# Swaps in a minibinder against a Deinococcus PadR regulator

The starting design is a 67-residue minibinder with two helices, and the prediction finds no definite place for it on its target, a DNA-binding PadR family transcriptional regulator from Deinococcus. All structures and binding outcomes here come from computation, not experiment.

Target sequence: MNTPAMDPQQLKGHLDLLLLATLEDSPRYGGQIIADVQAATDGFFNLREGTLYPALHRLEKAGWISGEFQQLPRGGSPVKVYTLTPTGRTELREQREKYERFASAVRGVIGGSV

Starting design: SDARIARAIIRALKIIVRFDYREVSRRLDAGDDEDREELEEQRDQLMAHWARLDRKENEVEEEEEED

Co-folded model of the target and the binder:
Amino acid sequence: MNTPAMDPQQLKGHLDLLLLATLEDSPRYGGQIIADVQAATDGFFNLREGTLYPALHRLEKAGWISGEFQQLPRGGSPVKVYTLTPTGRTELREQREKYERFASAVRGVIGGSV
Amino acid sequence: SDARIARAIIRALKIIVRFDYREVSRRLDAGDDEDREELEEQRDQLMAHWARLDRKENEVEEEEEED
Repeated sequence: MNTPAMDPQQLKGHLDLLLLATLEDSPRYGGQIIADVQAATDGFFNLREGTLYPALHRLEKAGWISGEFQQLPRGGSPVKVYTLTPTGRTELREQREKYERFASAVRGVIGGSV
Repeated sequence: SDARIARAIIRALKIIVRFDYREVSRRLDAGDDEDREELEEQRDQLMAHWARLDRKENEVEEEEEED
């Protein structure tokens, strides 16, 4: 099995940005986040629950998202619905700026696109 | 809207792919011949993912402009 050749701290930061971005416009539960990523990528990128939920726990511990159990209209067991906190919105903005500056610097060296 | 969410997701994924591409390229430049074929395959896959994400981003941007 090939794993990305990245520092684990950098991998966590990438996943953080993805999850914060997914929650930017509206609250979502884990199943919705998985579906949003799948739809946005025409199915070629799929978040697995074993990767997703530890990351959500980390973001909640950091205070960037908050989770509240809610009963969905379709019935069934309550689900934890995640919402981006004000601190999380600031963090999302800062992470985007950090990555855009990095991407811009790399583009200057290797001619990448925005 | 769905278009803005999709764009945000795609842009985040492009950042991830670009970081991974740079690290694989660094290892190839460092001459790690024991893993060369594996690293080259990873680089090819990352380039393919970038191309798919780039195409999808353009499609989403066209949808936003129609609003």

Each design is made from, and compared with, the best design so far. Swaps always refer to binder residues.

## Glu23 to Ala, Arg52 to Asp

With Glu23 to Ala in helix 1 and Arg52 to Asp in helix 2, the design ranks lower. One charge is removed and another reversed, but neither version has a reliable placement, so contacts cannot explain the result.

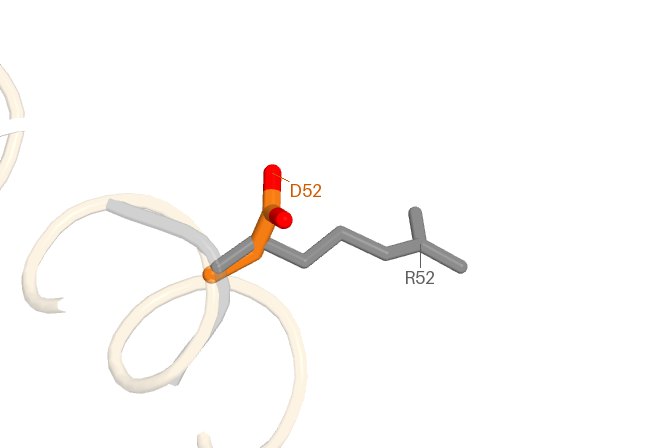
Arg52 to Asp, with the old binder laid onto the new pose, the old side chain gray and the new one orange; target residues, blue in close-ups, are too distant to appear. Only one of the repeated predictions is pictured each time, with dashes for its possible hydrogen bonds; the description keeps to bonds found in a majority of the models.

## Phe19 to Gly, Asp20 to Leu

Swapping Phe19 to Gly and Asp20 to Leu in helix 1 puts the design far ahead in the prediction. The binder now settles into a defined position, with Leu20 against the target's His14 and Gly19 making no lasting contact. Leucine may suit the histidine ring better than a carboxylate does, or removing the bulky phenylalanine may make room. Both swaps are carried forward.

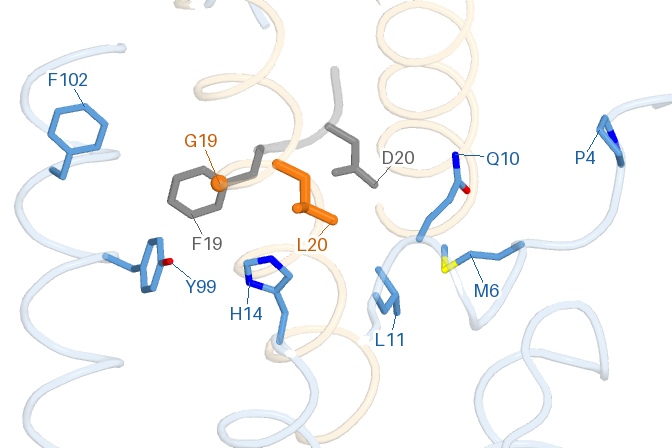
Asp20 to Leu and Phe19 to Gly, with target residues including Leu11, His14, Tyr99 and Phe102.

## Arg4 to Ile, Ala48 to Pro, Leu53 to Phe

Arg4 to Ile, Ala48 to Pro and Leu53 to Phe together rank far lower, and the placement becomes uncertain. Beforehand, Arg4 and Ala48 only graze the target's Asp25 and Thr3, respectively, while Leu53 rests on its Phe44. Proline could disrupt helix 2, though any of the swaps may contribute.

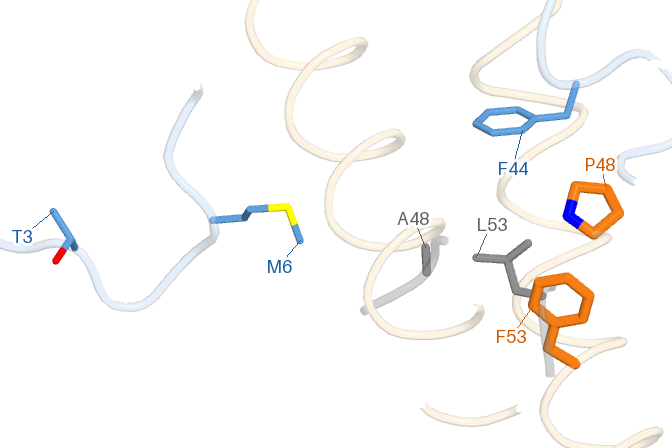
Leu53 to Phe and Ala48 to Pro, with the target's Thr3, Met6 and Phe44.

## Ile15 to Val, Arg22 to Trp

The calculation disfavors Ile15 to Val with Arg22 to Trp, both in helix 1. Val15 keeps isoleucine's contacts with the target's Leu17 and Tyr99. Arg22 lies against the target's Phe102 and Val106, whereas Trp22 retains only Val106, and binder Ile9 loses the target's Leu18. Thinner packing may explain the drop.

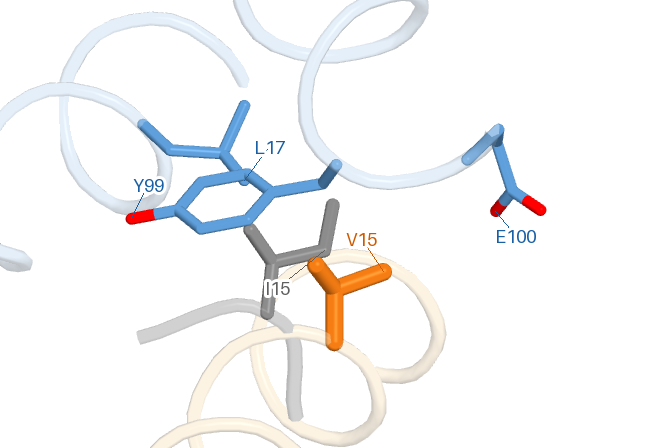
Ile15 to Val, with the target's Leu17, Tyr99 and Glu100.

## Ala12 to Gly, Arg52 to His

Ala12 to Gly with Arg52 to His is predicted to destabilize the complex greatly, leaving no dependable pose. Ala12 normally sits against the target's Leu17 and Leu18, and Arg52 against its Phe44. Glycine removes a packing methyl group and tends to loosen helices, while histidine lacks arginine's reach. Either could matter.

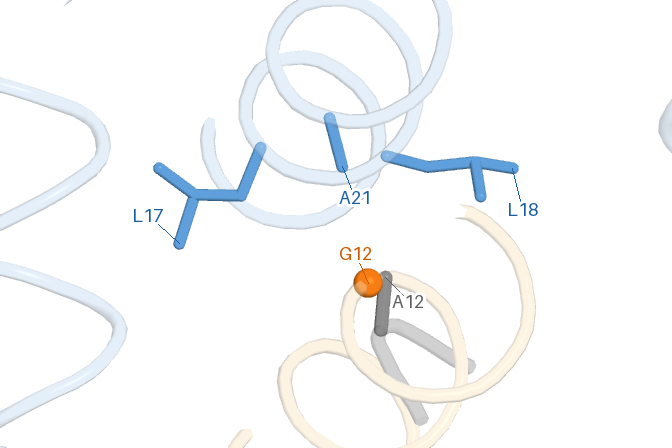
Ala12 to Gly, with the target's Leu17, Leu18 and Ala21.

## Ile9 to Leu, Ile10 to Phe

With Ile9 to Leu and Ile10 to Phe, the design falls far behind in the prediction and loses its clear placement. In helix 1, Ile9 nestles among the target's Leu18, Thr22, Asp36, Val37 and Ala40, while Ile10 just brushes that alanine. Both replacements are hydrophobic, which suggests a problem of shape.

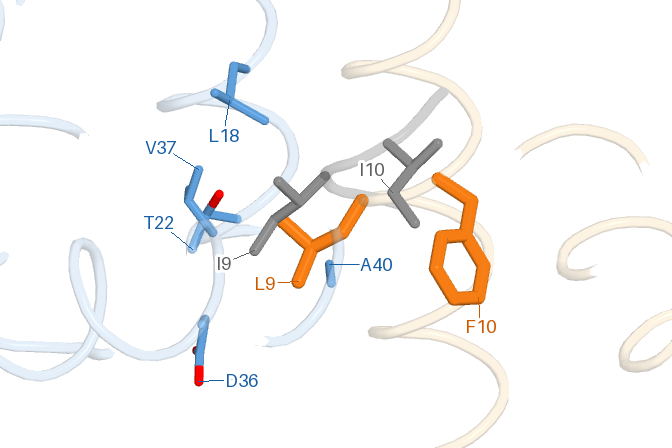
Ile9 to Leu and Ile10 to Phe, with the target's Leu18, Thr22, Asp36, Val37 and Ala40.

## Ala12 to Asn, Val17 to Ile

Ala12 to Asn plus Val17 to Ile ranks far lower, with the binder's position unresolved. Asparagine brings a larger, polar group to a spot facing the target's Leu17 and Leu18, probably a poor match. Val17 has only a glancing contact with the target's Met6, but its swap cannot be ruled out.

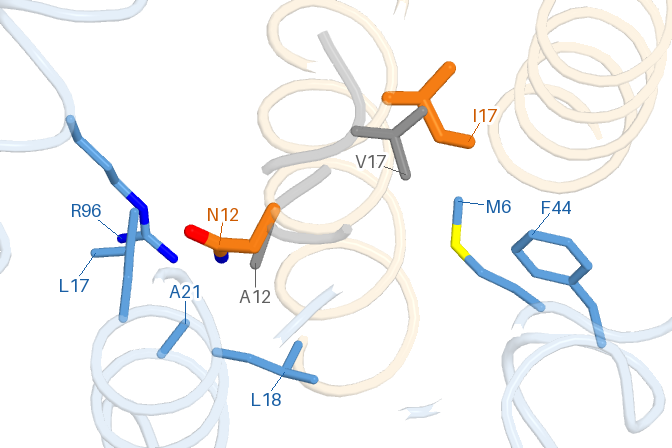
Ala12 to Asn and Val17 to Ile, with target residues including Met6, Leu17, Leu18 and Phe44.

## His49 to Gln, Leu53 to Phe

His49 to Gln and Leu53 to Phe, both in helix 2, are strongly disfavored by the calculation. His49 starts against the target's Met6 and Leu53 against its Phe44, but no convincing pose survives the swaps. Losing a ring at 49, crowding at 53, or both could be responsible.

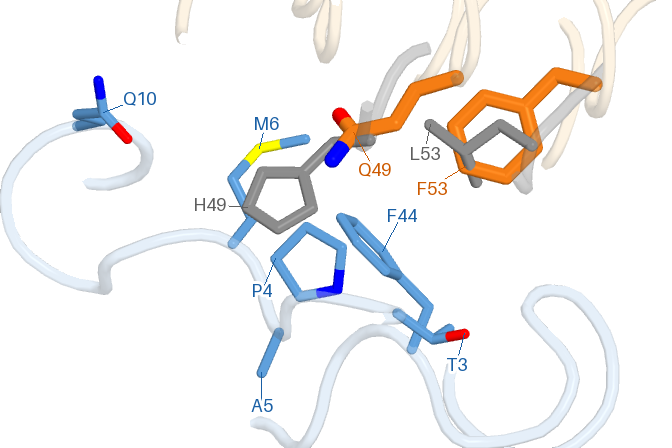
His49 to Gln and Leu53 to Phe, with target residues including Met6, Gln10 and Phe44.

## Ala8 to Thr, Lys56 to Arg

Ala8 to Thr with Lys56 to Arg is predicted to stabilize the complex. Ala8 skims the target's Ala21 and Arg96, whereas Thr8 packs against Ala21. Lys56 forms a salt bridge with the target's Asp42. Arg56 instead hydrogen-bonds to the target backbone at Ala39 and Ala40 and lies along Ala40, Thr41 and Asp42.

Arginine's broad, hydrogen-donating tip plausibly suits this helix end. Binder Glu59 also loses a like-charge approach to the target's Asp42. Both swaps are kept.

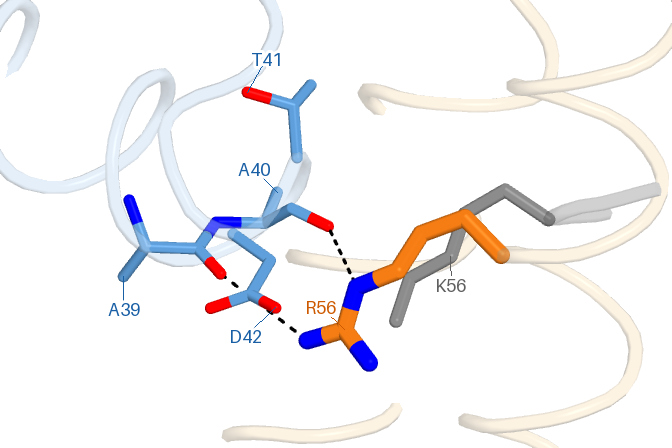
Lys56 to Arg, with the target's Ala39, Ala40, Thr41 and Asp42.

## Ile5 to Leu, His49 to Phe

The design with Ile5 to Leu and His49 to Phe ranks higher. Position 5 trades the target's Thr22 and Arg28 for Asp36. Phe49 keeps histidine's contacts with the target's Met6 and Phe44 and adds Phe45, so a nonpolar ring appears to suit this hydrophobic patch.

Elsewhere, binder Tyr21 gains the target's Val109, Arg56 gains Phe44, and Trp50 hydrogen-bonds to the backbone of target Ile110. Binder Arg4 loses a salt bridge to the target's Asp25, and binder Ile10 and Val17 lose packing contacts. Both swaps are carried forward.

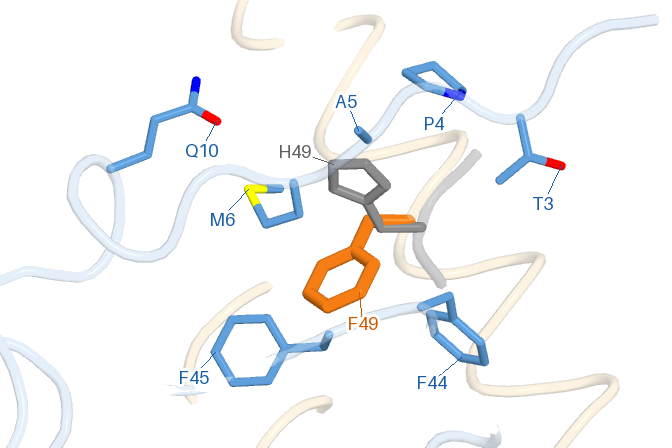
His49 to Phe, with target residues including Met6, Phe44 and Phe45.

## Tyr21 to Leu, Leu53 to Tyr

Tyr21 to Leu together with Leu53 to Tyr comes out far behind in the prediction. Tyr21 spans the target's Val109 and Ile110, but leucine reaches only Ile110. Tyr53 keeps the target's Phe44 and adds Thr41.

Binder Ile10 and Phe49 gain the target's Thr41 and Pro4, respectively, yet Ile9 loses Leu18, Arg18 loses Phe102 and Phe49 loses Phe45. The larger ring at 53 may push the binder off these hydrophobic partners.

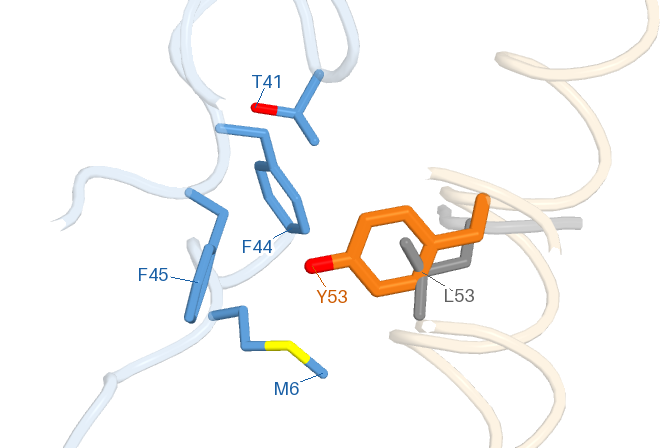
Leu53 to Tyr, with the target's Met6, Thr41, Phe44 and Phe45.

## Leu53 to Phe, Arg56 to Ser

The calculation heavily disfavors Leu53 to Phe with Arg56 to Ser and can no longer place the binder reliably. Both original side chains touch the target's Phe44. Serine is probably too short for arginine's hydrogen bonds to the target backbone, and an aromatic at 53 again accompanies a large drop.

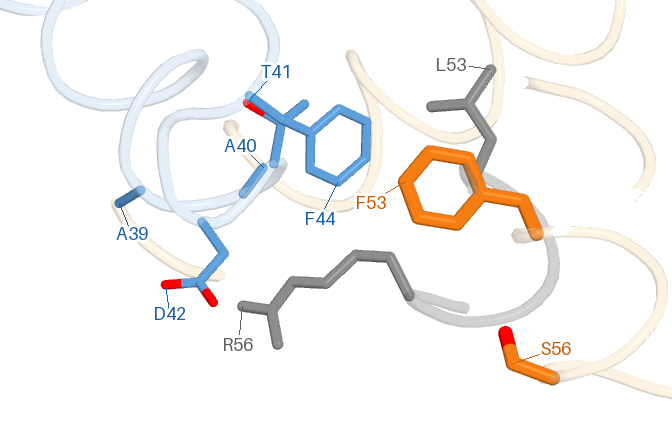
Arg56 to Ser and Leu53 to Phe, laid onto the earlier design's pose, with the target's Ala39 to Asp42 and Phe44.

## Leu13 to Phe, Phe49 to Trp

Leu13 to Phe and Phe49 to Trp rank far lower as a pair. Phe13 keeps leucine's target partners, Leu18 and Phe45, and adds Met6, Val37 and Thr41. Trp49 retains the target's Met6 and Phe44, gains Gln10 and a hydrogen bond to the Pro4 backbone, and loses Phe45.

Binder Ile9 and Ala12 lose the target's Leu18 and Leu17, respectively, and Trp50 loses its backbone hydrogen bond. The bulkier side chains may gain contacts by displacing their neighbors.

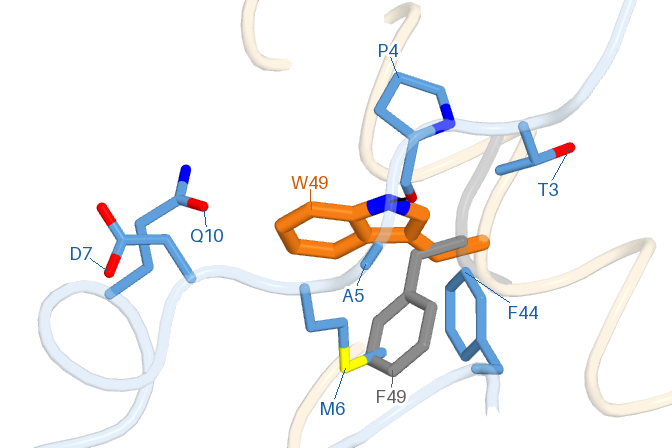
Phe49 to Trp, with target residues including Pro4, Met6, Gln10 and Phe44.

## Ala48 to Met, Trp50 to Asn, Arg56 to Asp

Ala48 to Met, Trp50 to Asn and Arg56 to Asp are predicted to destabilize the complex severely, and the pose becomes indeterminate. Ala48 has no consistent target partner, but Trp50 covers the target's Ile110 and Gly111, which asparagine is probably too small to do. Aspartate cannot donate arginine's hydrogen bonds and may repel the target's Asp42.

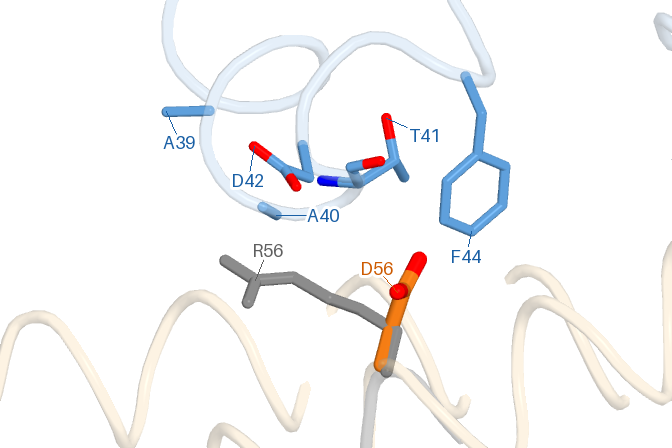
Arg56 to Asp, laid onto the earlier design's pose, with the target's Ala39 to Asp42 and Phe44.

## Ile15 to Leu, Arg18 to Ala, Arg22 to Tyr

With Ile15 to Leu, Arg18 to Ala and Arg22 to Tyr, the design comes out ahead in the prediction. Leu15 keeps the target's Leu17 and Tyr99 and adds Glu100. Arg18 stretches over the target's Tyr99, Phe102, Val106 and Ile110, whereas Ala18 touches just Ala103. Tyr22 turns a faint contact with the target's Phe102 into packing against Phe102, Ala105 and Val106.

Removing charge from this largely nonpolar face may help, and the small alanine may leave room for tyrosine. Binder Arg4 regains its salt bridge, and Ile10 and Ile16 pick up the target's Ala40 and Leu17, although binder Ala12 loses that leucine and Trp50 its hydrogen bond. All three swaps are kept.

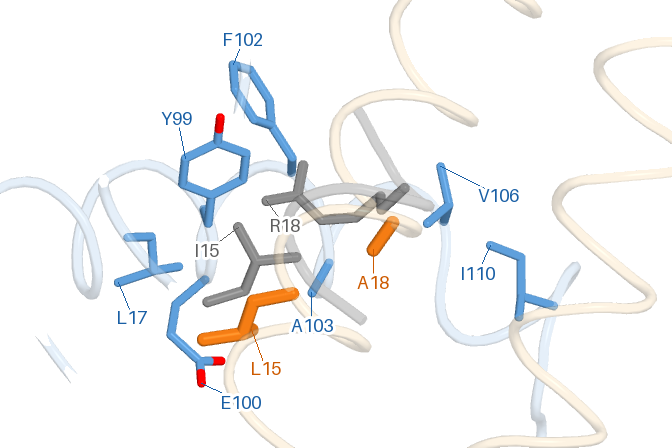
Ile15 to Leu and Arg18 to Ala, with target residues including Leu17, Tyr99, Phe102 and Ala103.

## Arg4 to Asn, Ile9 to Trp, Leu15 to His

Arg4 to Asn, Ile9 to Trp and Leu15 to His rank far lower, with no trustworthy placement. Asparagine cannot form Arg4's salt bridge with the target's Asp25. Tryptophan may overfill Ile9's site by the target's Leu18 and Val37, and histidine brings polarity to Leu15's site beside the target's Leu17 and Tyr99.

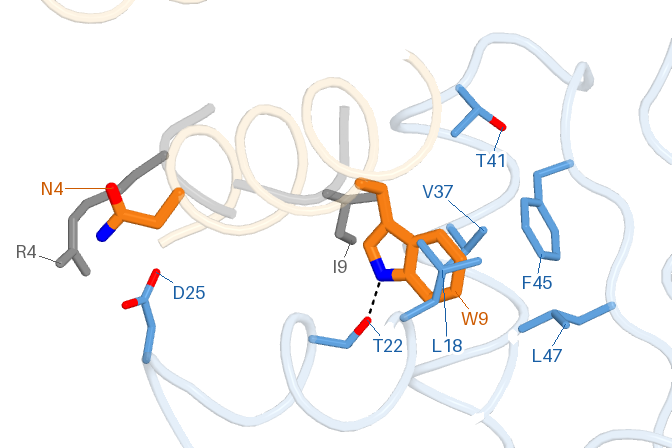
Ile9 to Trp and Arg4 to Asn, with target residues including Leu18, Thr22, Asp25 and Val37.

## What the target wants from a binder

The best design overall carries Leu5, Thr8, Leu15, Ala18, Gly19, Leu20, Tyr22, Phe49 and Arg56. It ranks far higher than the start and has a confidently predicted interface.

Final design: SDARLARTIIRALKLIVAGLYYEVSRRLDAGDDEDREELEEQRDQLMAFWARLDRRENEVEEEEEED

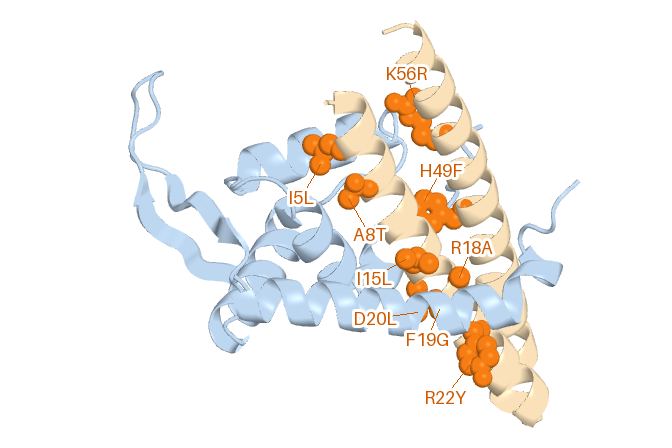
The final complex, with the target pale blue, the binder pale orange and side chains that differ from the start as orange spheres.

Because the swaps come in groups, preferences at single positions are inferences. On binder helix 1, the predictions favor aliphatic side chains at Ile9, Ala12, Leu13 and Leu15 around the target's Leu17 and Leu18. They also favor Leu20, paired with Gly19, by the target's His14. Tyr21 and Tyr22, with a small Ala18 nearby, cover the target helix from Phe102 to Ile110.

On binder helix 2, the predictions favor Phe49 and Leu53 against the target's Phe44, Trp50 on its Ile110, and Arg56 donating hydrogen bonds to its backbone at Ala39 and Ala40.

They disfavor designs with aromatics at binder position 53, short side chains at 56, replacements for Ile9 or Ala12, or added bulk at Leu13 and Phe49 together. A close hydrophobic fit appears to matter more than extra contacts.